Target, a DUF6036 domain-containing protein from Halobacteroidaceae: MFGINDRCAGIIMLHPDYENRLEKINIDYNFKFLNVFVLGDYDLIITKIGRGTPKDFEDITQSGVLNSIDKIKLDKLMQEAISFQVGQERIQGYWQTFKDRYF

Starting minibinder: MSEARRRQRRRLAEEVRKIDEKLDELEKRGKIDREALRAIAREFARAADENGFGPIVILDLPDGDELRFEIPGSIEENLRIFERFLRRRQ

Structure prediction before any mutation:
């Protein structure tokens, strides 16, 4: 992970199956060059917890994404994602803090 | 899907539309080059983050090639794919 994109990628936590849950943004616009896919709801939360800033927590709570997931499944996917990381203890702290505040 | 989630997606889609229009303008002027594509990639990544998405967004070209901004080293591959796409449309 090298360079500006590499530094951002170096702090990005992803579940290893995130590509299977990518979602196309549906809009009434015929793009000439671009089609847009974003992380699915579980993976959005996972990547935000992995960075764990106040804005990341706000993005989760204000987006309404928690209304579209199963909390037991989310916790399972979160633990799987964390298991691949350096700095697991810090990220577990973010996740526990988030759960204590919003679950 | 919640109203907040729909609003979030709509805001991102509007930013992508502006980027797509900018690419169209650059194509018409013959000014799509490496530096322009880097600027577009950064603008898109920033727009996604500002609207509450992750720093990872995958962009597909209509003909099935992909631009991927989430993976290290992907900028050079994205530029090559996009240049190929533009040549096919000319």
């Amino acid at each position: 992970m090298f360079g500006i994109n590499d530094r951002c990628a170096g702090i990005i936590m992803l579940h290893p199956d995130y590509e299977n849950r990518l979602e196309k943004i549906n809009i009434d616009y015929n793009f000439k060059f671009l089609n847009v896919f974003v992380l699915g709801d579980y993976d959005l939360i996972i990547t935000k917890i992995g960075r764990g800033t106040p804005k990341d927590f706000e993005d989760i709570t204000q987006s309404g994404v928690l209304n579209s997931i199963d909390k037991i499944k989310l916790d399972k996917l979160m633990q799987e994602a964390i298991s691949f990381q350096v700095g697991q203890e810090r990220i577990q702290g973010y996740w526990q803090t988030f759960k204590d505040r919003y679950f | 899907m919640s109203e907040a989630r729909r609003r979030q997606r709509r805001r991102l889609a509007e930013e992508v539309r502006k980027i797509d229009e900018k690419l169209d303008e650059l194509e018409k002027r013959g000014k799509i080059d490496r530096e322009a594509l880097r600027a577009i990639a950064r603008e898109f990544a920033r727009a996604a983050d500002e609207n509450g998405f992750g720093p990872i967004v995958i962009l597909d070209l209509p003909d099935g090639d992909e631009l991927r901004f989430e993976i290290p080293g992907s900028i050079e591959e994205n530029l090559r794919i996009f240049e190929r796409f533009l040549r096919r449309r000319q």

All structures here were modeled, and every statement about binding is a prediction drawn from those models rather than a measurement.

## Variant 1: Ala41Val

The Ala41Val variant was predicted to bind the target better and became the current lead. Neither side chain at this helix 2 position made steady target contact, so the effect was probably indirect. Binder Leu12 and Leu61 gained contacts with target Val36 and Leu34, and a backbone hydrogen bond to target Lys48 moved from binder Phe53 to Gly54.

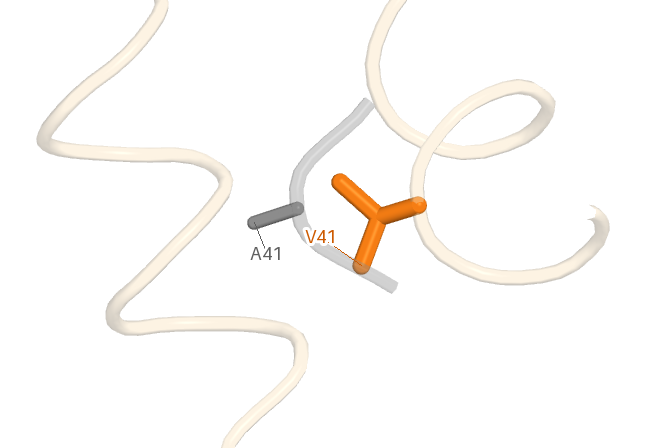
Ala41Val, with the old side chain in gray and the new in orange; target residues, blue in the close-ups, are too distant to appear here. The close-ups each come from a single predicted structure, whose polar contacts are dashed; the discussion ignores those that don't recur across predictions.

## Variant 2: Ala4Gln/Ala45Ile

With the current lead as the baseline, Ala4Gln/Ala45Ile lowered predicted affinity. In helix 1, Gln4 hydrogen-bonded to the backbone of target Gln62 and Gly64, a region alanine had only grazed. Position 45, in helix 2, stayed clear of the target. Binder Leu12 lost target Val36, which may have offset the new bonds.

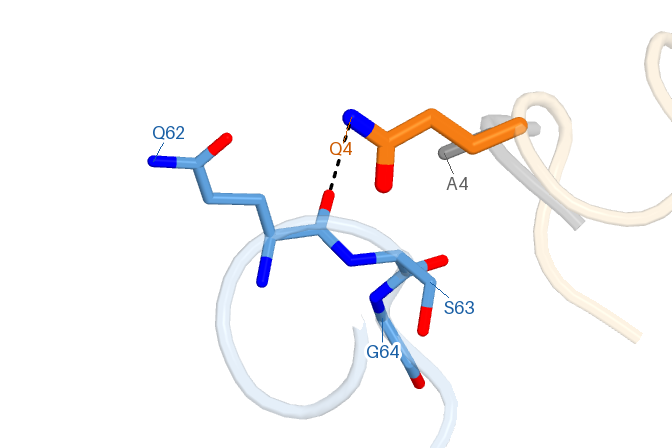
Ala4Gln beside target Gln62, Ser63 and Gly64.

## Variant 3: Asp20Glu/Phe85Glu

For Asp20Glu/Phe85Glu, predicted affinity relative to the current lead fell sharply. Asp20, in helix 1, had hydrogen-bonded to the backbone of target Lys32, Phe33 and Leu34. The longer glutamate lost the Leu34 bond, and binder Ile19 and Leu23 also left that residue. In helix 3, Glu85 gave up phenylalanine's contact with target Phe33. Either mutation could have loosened the hold on this loop.

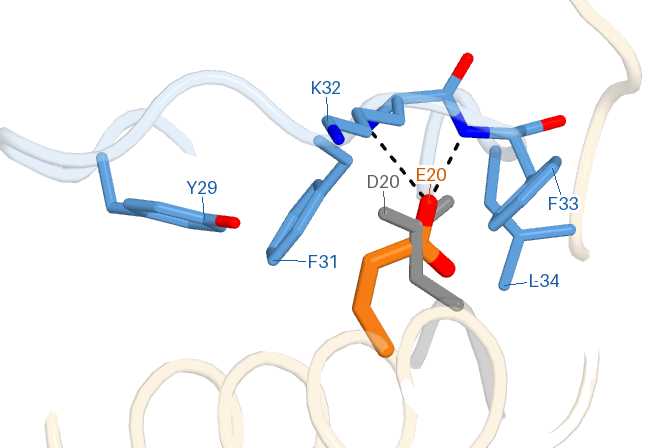
Asp20Glu with target Tyr29 and Phe31 through Leu34.

## Variant 4: Pro72Ile/Phe85Glu

Pro72Ile/Phe85Glu disfavored binding in the model. The binder's loop residue Pro72 had rested against target Ala9, whereas isoleucine found no steady partner. Glu85 again failed to replace the aromatic contact with target Phe33. The pose shifted, and the contacts gained with Ala41Val disappeared.

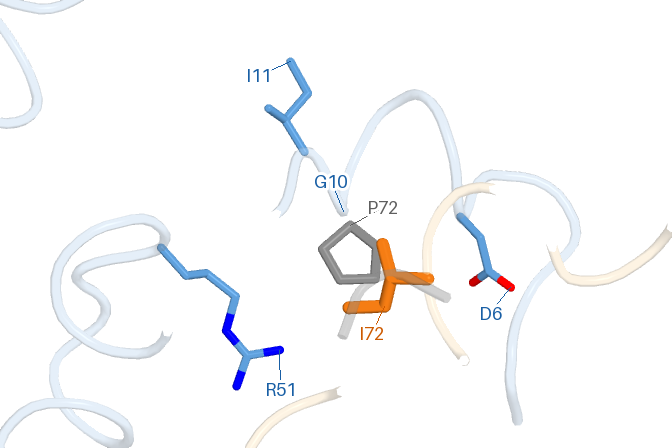
Pro72Ile near target Asp6, Gly10, Ile11 and Arg51, with the old binder superimposed on the new pose.

## Variant 5: Glu21Gln/Ile81Gln/Phe85Glu

When Glu21Gln/Ile81Gln/Phe85Glu was introduced, the predicted complex was weaker. Positions 21 (helix 1) and 81 (helix 3) had no steady target contact before or after. The binder shifted, and position 85 once more lost target Phe33. Every variant containing Phe85Glu fared worse, suggesting that a charge suited this hydrophobic site poorly, although the mutation was never tested alone.

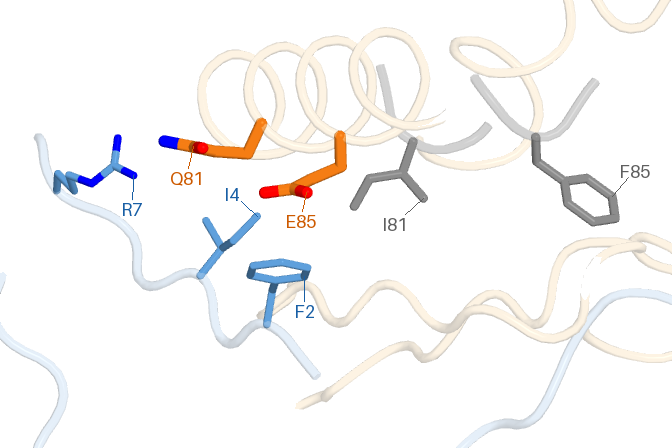
Phe85Glu and Ile81Gln near target Phe2, Ile4 and Arg7, with the old binder superimposed on the new pose.

## Variant 6: Glu14Leu

The Glu14Leu variant was predicted to bind the target worse. Glu14, in helix 1, had only brushed target Tyr29, and leucine made no steady contact. The pose moved, separating binder Leu12 and Leu61 from target Val36 and Leu34. The local contacts did not explain that movement.

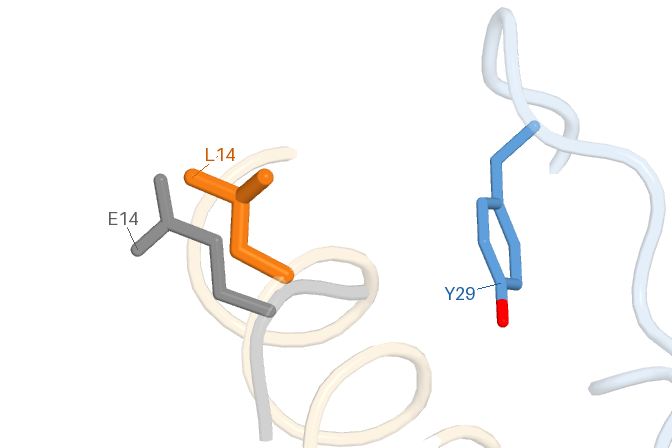
Glu14Leu beside target Tyr29.

## Variant 7: Ala4Asn/Asp60Thr/Pro72Tyr

Against the current lead, Ala4Asn/Asp60Thr/Pro72Tyr reduced computed affinity. Asn4 added a hydrogen bond to the backbone of target Gln62, and Tyr72 reached target Ile12 instead of Ala9. In strand 1, Asp60 had paired backbone to backbone with target Asn35 and touched Phe37, whereas threonine only skimmed the target. Lost strand pairing plausibly outweighed the additions.

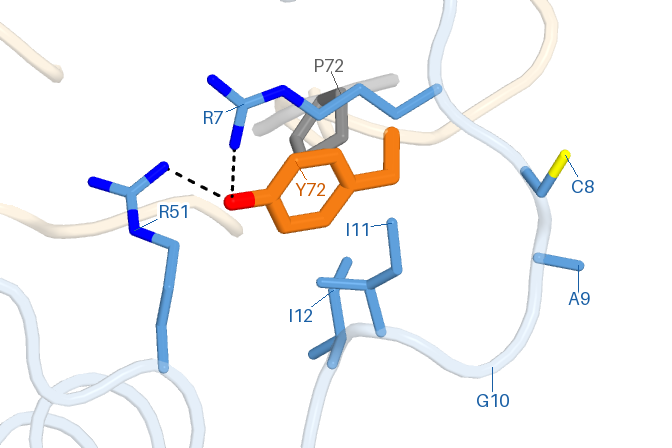
Pro72Tyr with target Arg7 through Ile12 and Arg51.

## Variant 8: Phe53Trp/Leu59Phe

For Phe53Trp/Leu59Phe, modeled affinity dropped far below that of the current lead. The binder's loop position 53 made only glancing contact with target Leu44 as either residue. In strand 1, Leu59 had contacted target Leu34 and Val36, but phenylalanine kept only Leu34. The pose shifted and binder Phe85 left target Phe33, perhaps because the larger rings fitted poorly.

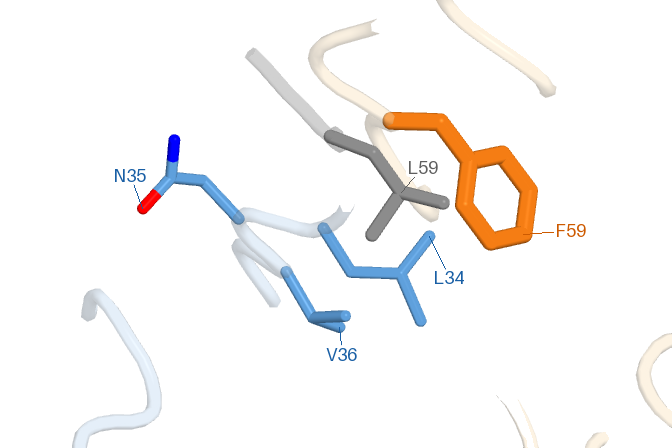
Leu59Phe with target Leu34, Asn35 and Val36.

## Variant 9: Glu27Ile/Pro62Leu

Glu27Ile/Pro62Leu had an unfavorable predicted effect on binding. In helix 1, Ile27 still touched target Phe33 but could not keep glutamate's salt bridge to target Lys32, which now lay near the like-charged binder Lys28. Leu62, in a loop, lost proline's contact with target Phe33. Both losses may have mattered.

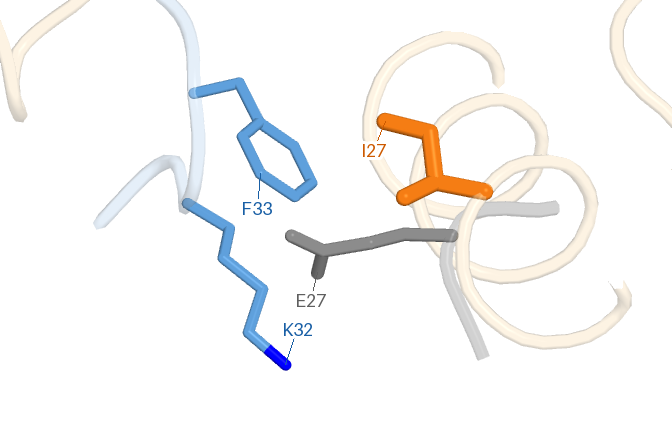
Glu27Ile beside target Lys32 and Phe33.

## Variant 10: Val16Arg/Leu67Tyr/Phe85Leu

With Val16Arg/Leu67Tyr/Phe85Leu, the predicted complex was far weaker, and the binder could not be placed reliably. Val16, in helix 1, had nestled against target Phe31, Leu34 and Val36. Leu67, in strand 2, had grazed target Leu34, and Phe85 had met Phe33. A long, charged arginine in valine's hydrophobic site was a likely cause, though not an isolated one.

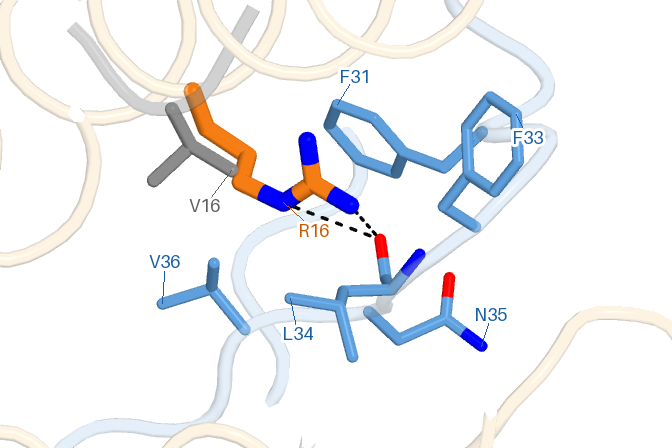
Val16Arg with target Phe31 and Phe33 through Val36.

## Variant 11: Met1Ser/Gly54Ala/Pro55Leu

The Met1Ser/Gly54Ala/Pro55Leu variant was predicted to bind much better and became the current lead, with Ala41Val retained. The pose shifted. In strand 1, Ala54 traded glycine's bond to target Lys48 for backbone pairing and side-chain contact with target Leu39. Leu55 lay against target Val36 and Val38, where proline had met Thr47. The N-terminal Ser1 only brushed the target.

Proline lacks a backbone NH and glycine is very flexible, so replacing them may have made a more regular strand, with a hydrophobic face suited to the target's valines. The individual contributions were not separated.

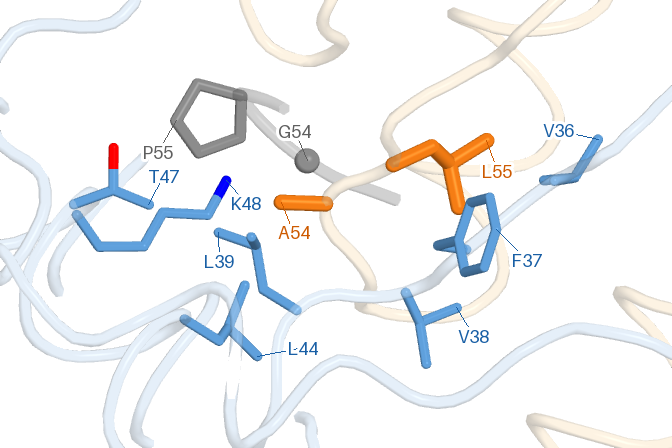
Gly54Ala/Pro55Leu with target Val36 through Leu39, Leu44, Thr47 and Lys48.

## Variant 12: Leu67Ile

Leu67Ile kept predicted affinity about level with the current lead and was not retained. In strand 2, isoleucine reached target Phe2 and Asp6, where leucine had lacked steady contact in this pose. Binder Leu55 meanwhile lost target Val36, so gains and losses may have canceled.

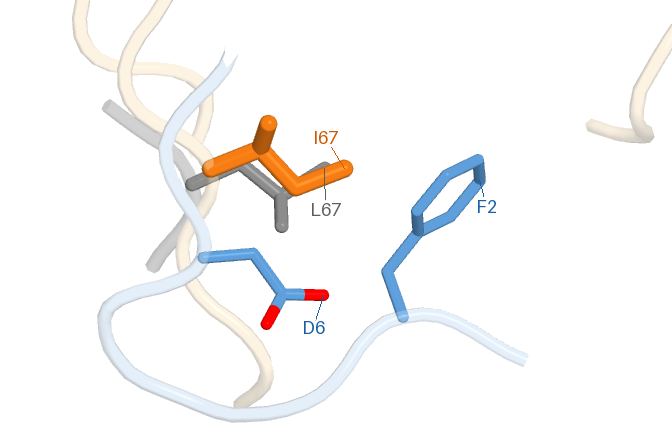
Leu67Ile beside target Phe2 and Asp6.

## Variant 13: Arg5Thr/Ile19Tyr

For Arg5Thr/Ile19Tyr, both in helix 1, predicted affinity fell steeply. Arg5 had formed a salt bridge with target Asp41 and leaned on Val65, and the short, neutral threonine did neither. Tyr19 only grazed target Leu34, against which isoleucine had fitted. Either the lost charge pair or the poorer hydrophobic fit could have been responsible.

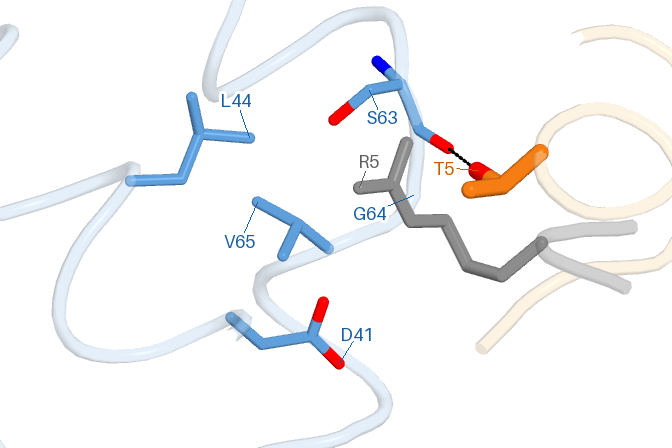
Arg5Thr with target Asp41, Leu44 and Ser63 through Val65.

## Variant 14: Leu12Ile/Ala13Thr

Leu12Ile/Ala13Thr strongly disfavored binding in the model. Close contact with target Ile25 passed from position 12 to position 13 of helix 1, while binder Gln8 lost its bond to the target Ser63 backbone and Phe44 left target Val36. Both new residues were beta-branched, which may have strained the helix, but the contacts hardly explained so large a drop.

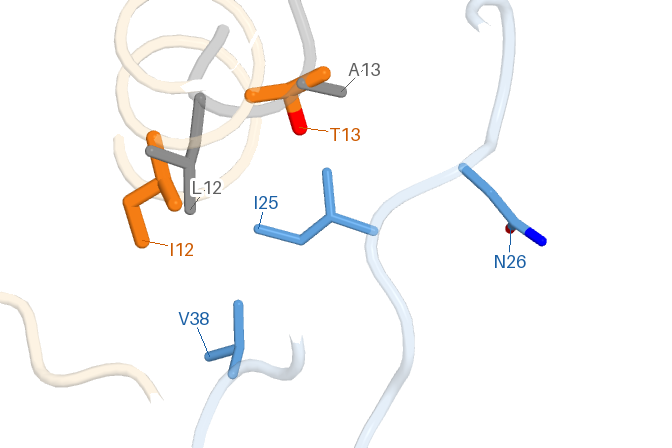
Leu12Ile/Ala13Thr near target Ile25, Asn26 and Val38.

## Variant 15: Leu55Tyr/Leu67Trp/Arg84Lys

When Leu55Tyr/Leu67Trp/Arg84Lys was introduced, the modeled complex was much weaker. Tyr55 kept target Val38 but lost Val36, and Trp67 found no steady partner. In helix 3, Lys84 lost arginine's salt bridge to target Asp6 despite keeping the charge. Leu67Ile had also cost the Val36 contact with little net effect, so that loss alone was probably not the explanation.

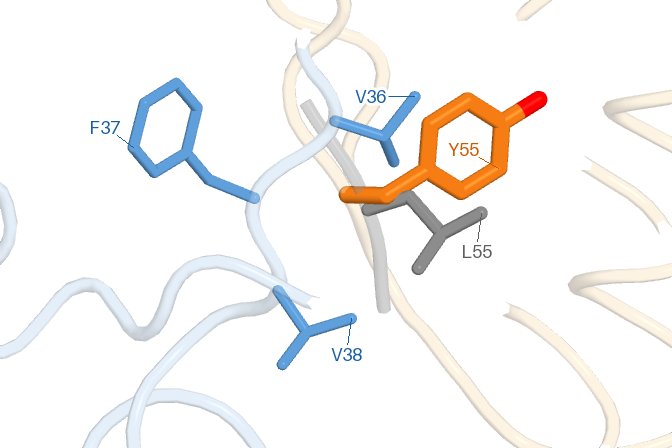
Leu55Tyr with target Val36, Phe37 and Val38.

## Variant 16: Glu27Asp/Ser74Asp

The Glu27Asp/Ser74Asp variant was predicted to bind the target better and became the current lead. Asp27 preserved the contact with target Phe33. In the loop after strand 2, Ser74 had only brushed target Cys8, whereas aspartate formed a salt bridge with target Arg51. That charge pair was a plausible source of the gain, although binder Ala13 and Arg17 also gained contact with target Ile27.

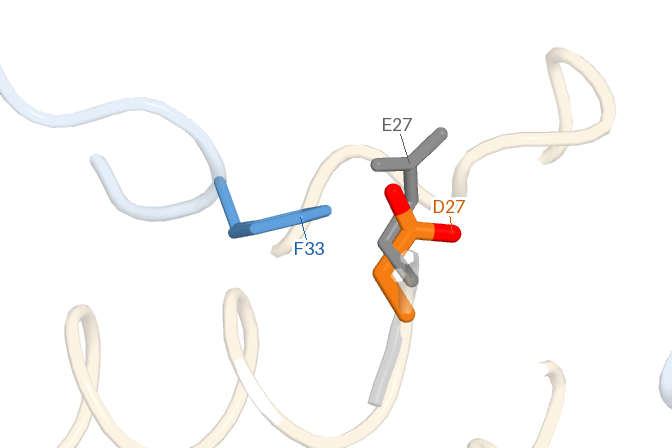
Glu27Asp beside target Phe33.

## Final design and target preferences

The best design carried Met1Ser/Glu27Asp/Ala41Val/Gly54Ala/Pro55Leu/Ser74Asp. It was predicted to bind far better than the starting binder, with a confidently modeled interface.

Final sequence: SSEARRRQRRRLAEEVRKIDEKLDELDKRGKIDREALRAIVREFARAADENGFALIVILDLPDGDELRFEIPGDIEENLRIFERFLRRRQ

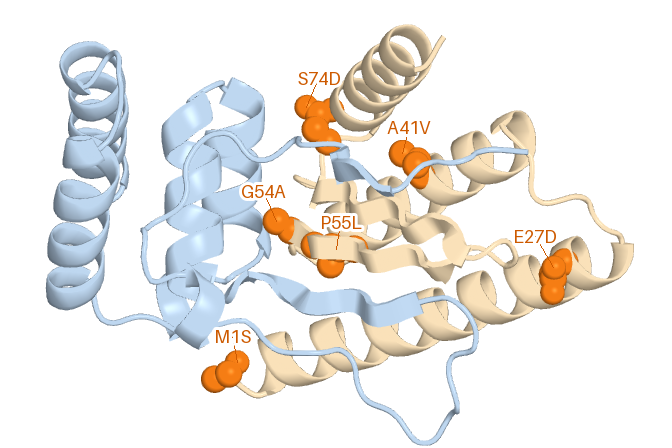
The final complex, with the target in pale blue, the binder in pale orange and side chains that differ from the start as orange spheres.

The predictions favored a binder that pairs its strands with the target's backbone. Binder Ala54, Ile56, Ile58 and Asp60 ran along target Leu39 to Phe33, while binder Arg68 and Glu70 paired with target Asp6 and Cys8. The hydrophobic surface of target Phe31, Phe33, Leu34, Val36 and Val38 suited aliphatic side chains at binder positions 16, 19, 23, 55 and 59. Phe85 also remained, finally lying against target Asp6 through Cys8.

Around this core, the models favored a short carboxylate at binder position 20 for the backbone of target Lys32 through Leu34, along with complementary charges: binder Arg5 for target Asp41, Asp24 for Lys32 and Asp74 for Arg51.

The predictions argued against larger aromatics at binder positions 19, 55 and 59, charges at 16 and 85, and extra contacts gained at the expense of strand pairing. Most of these preferences were inferred from combined mutations, so they are less certain for any single position.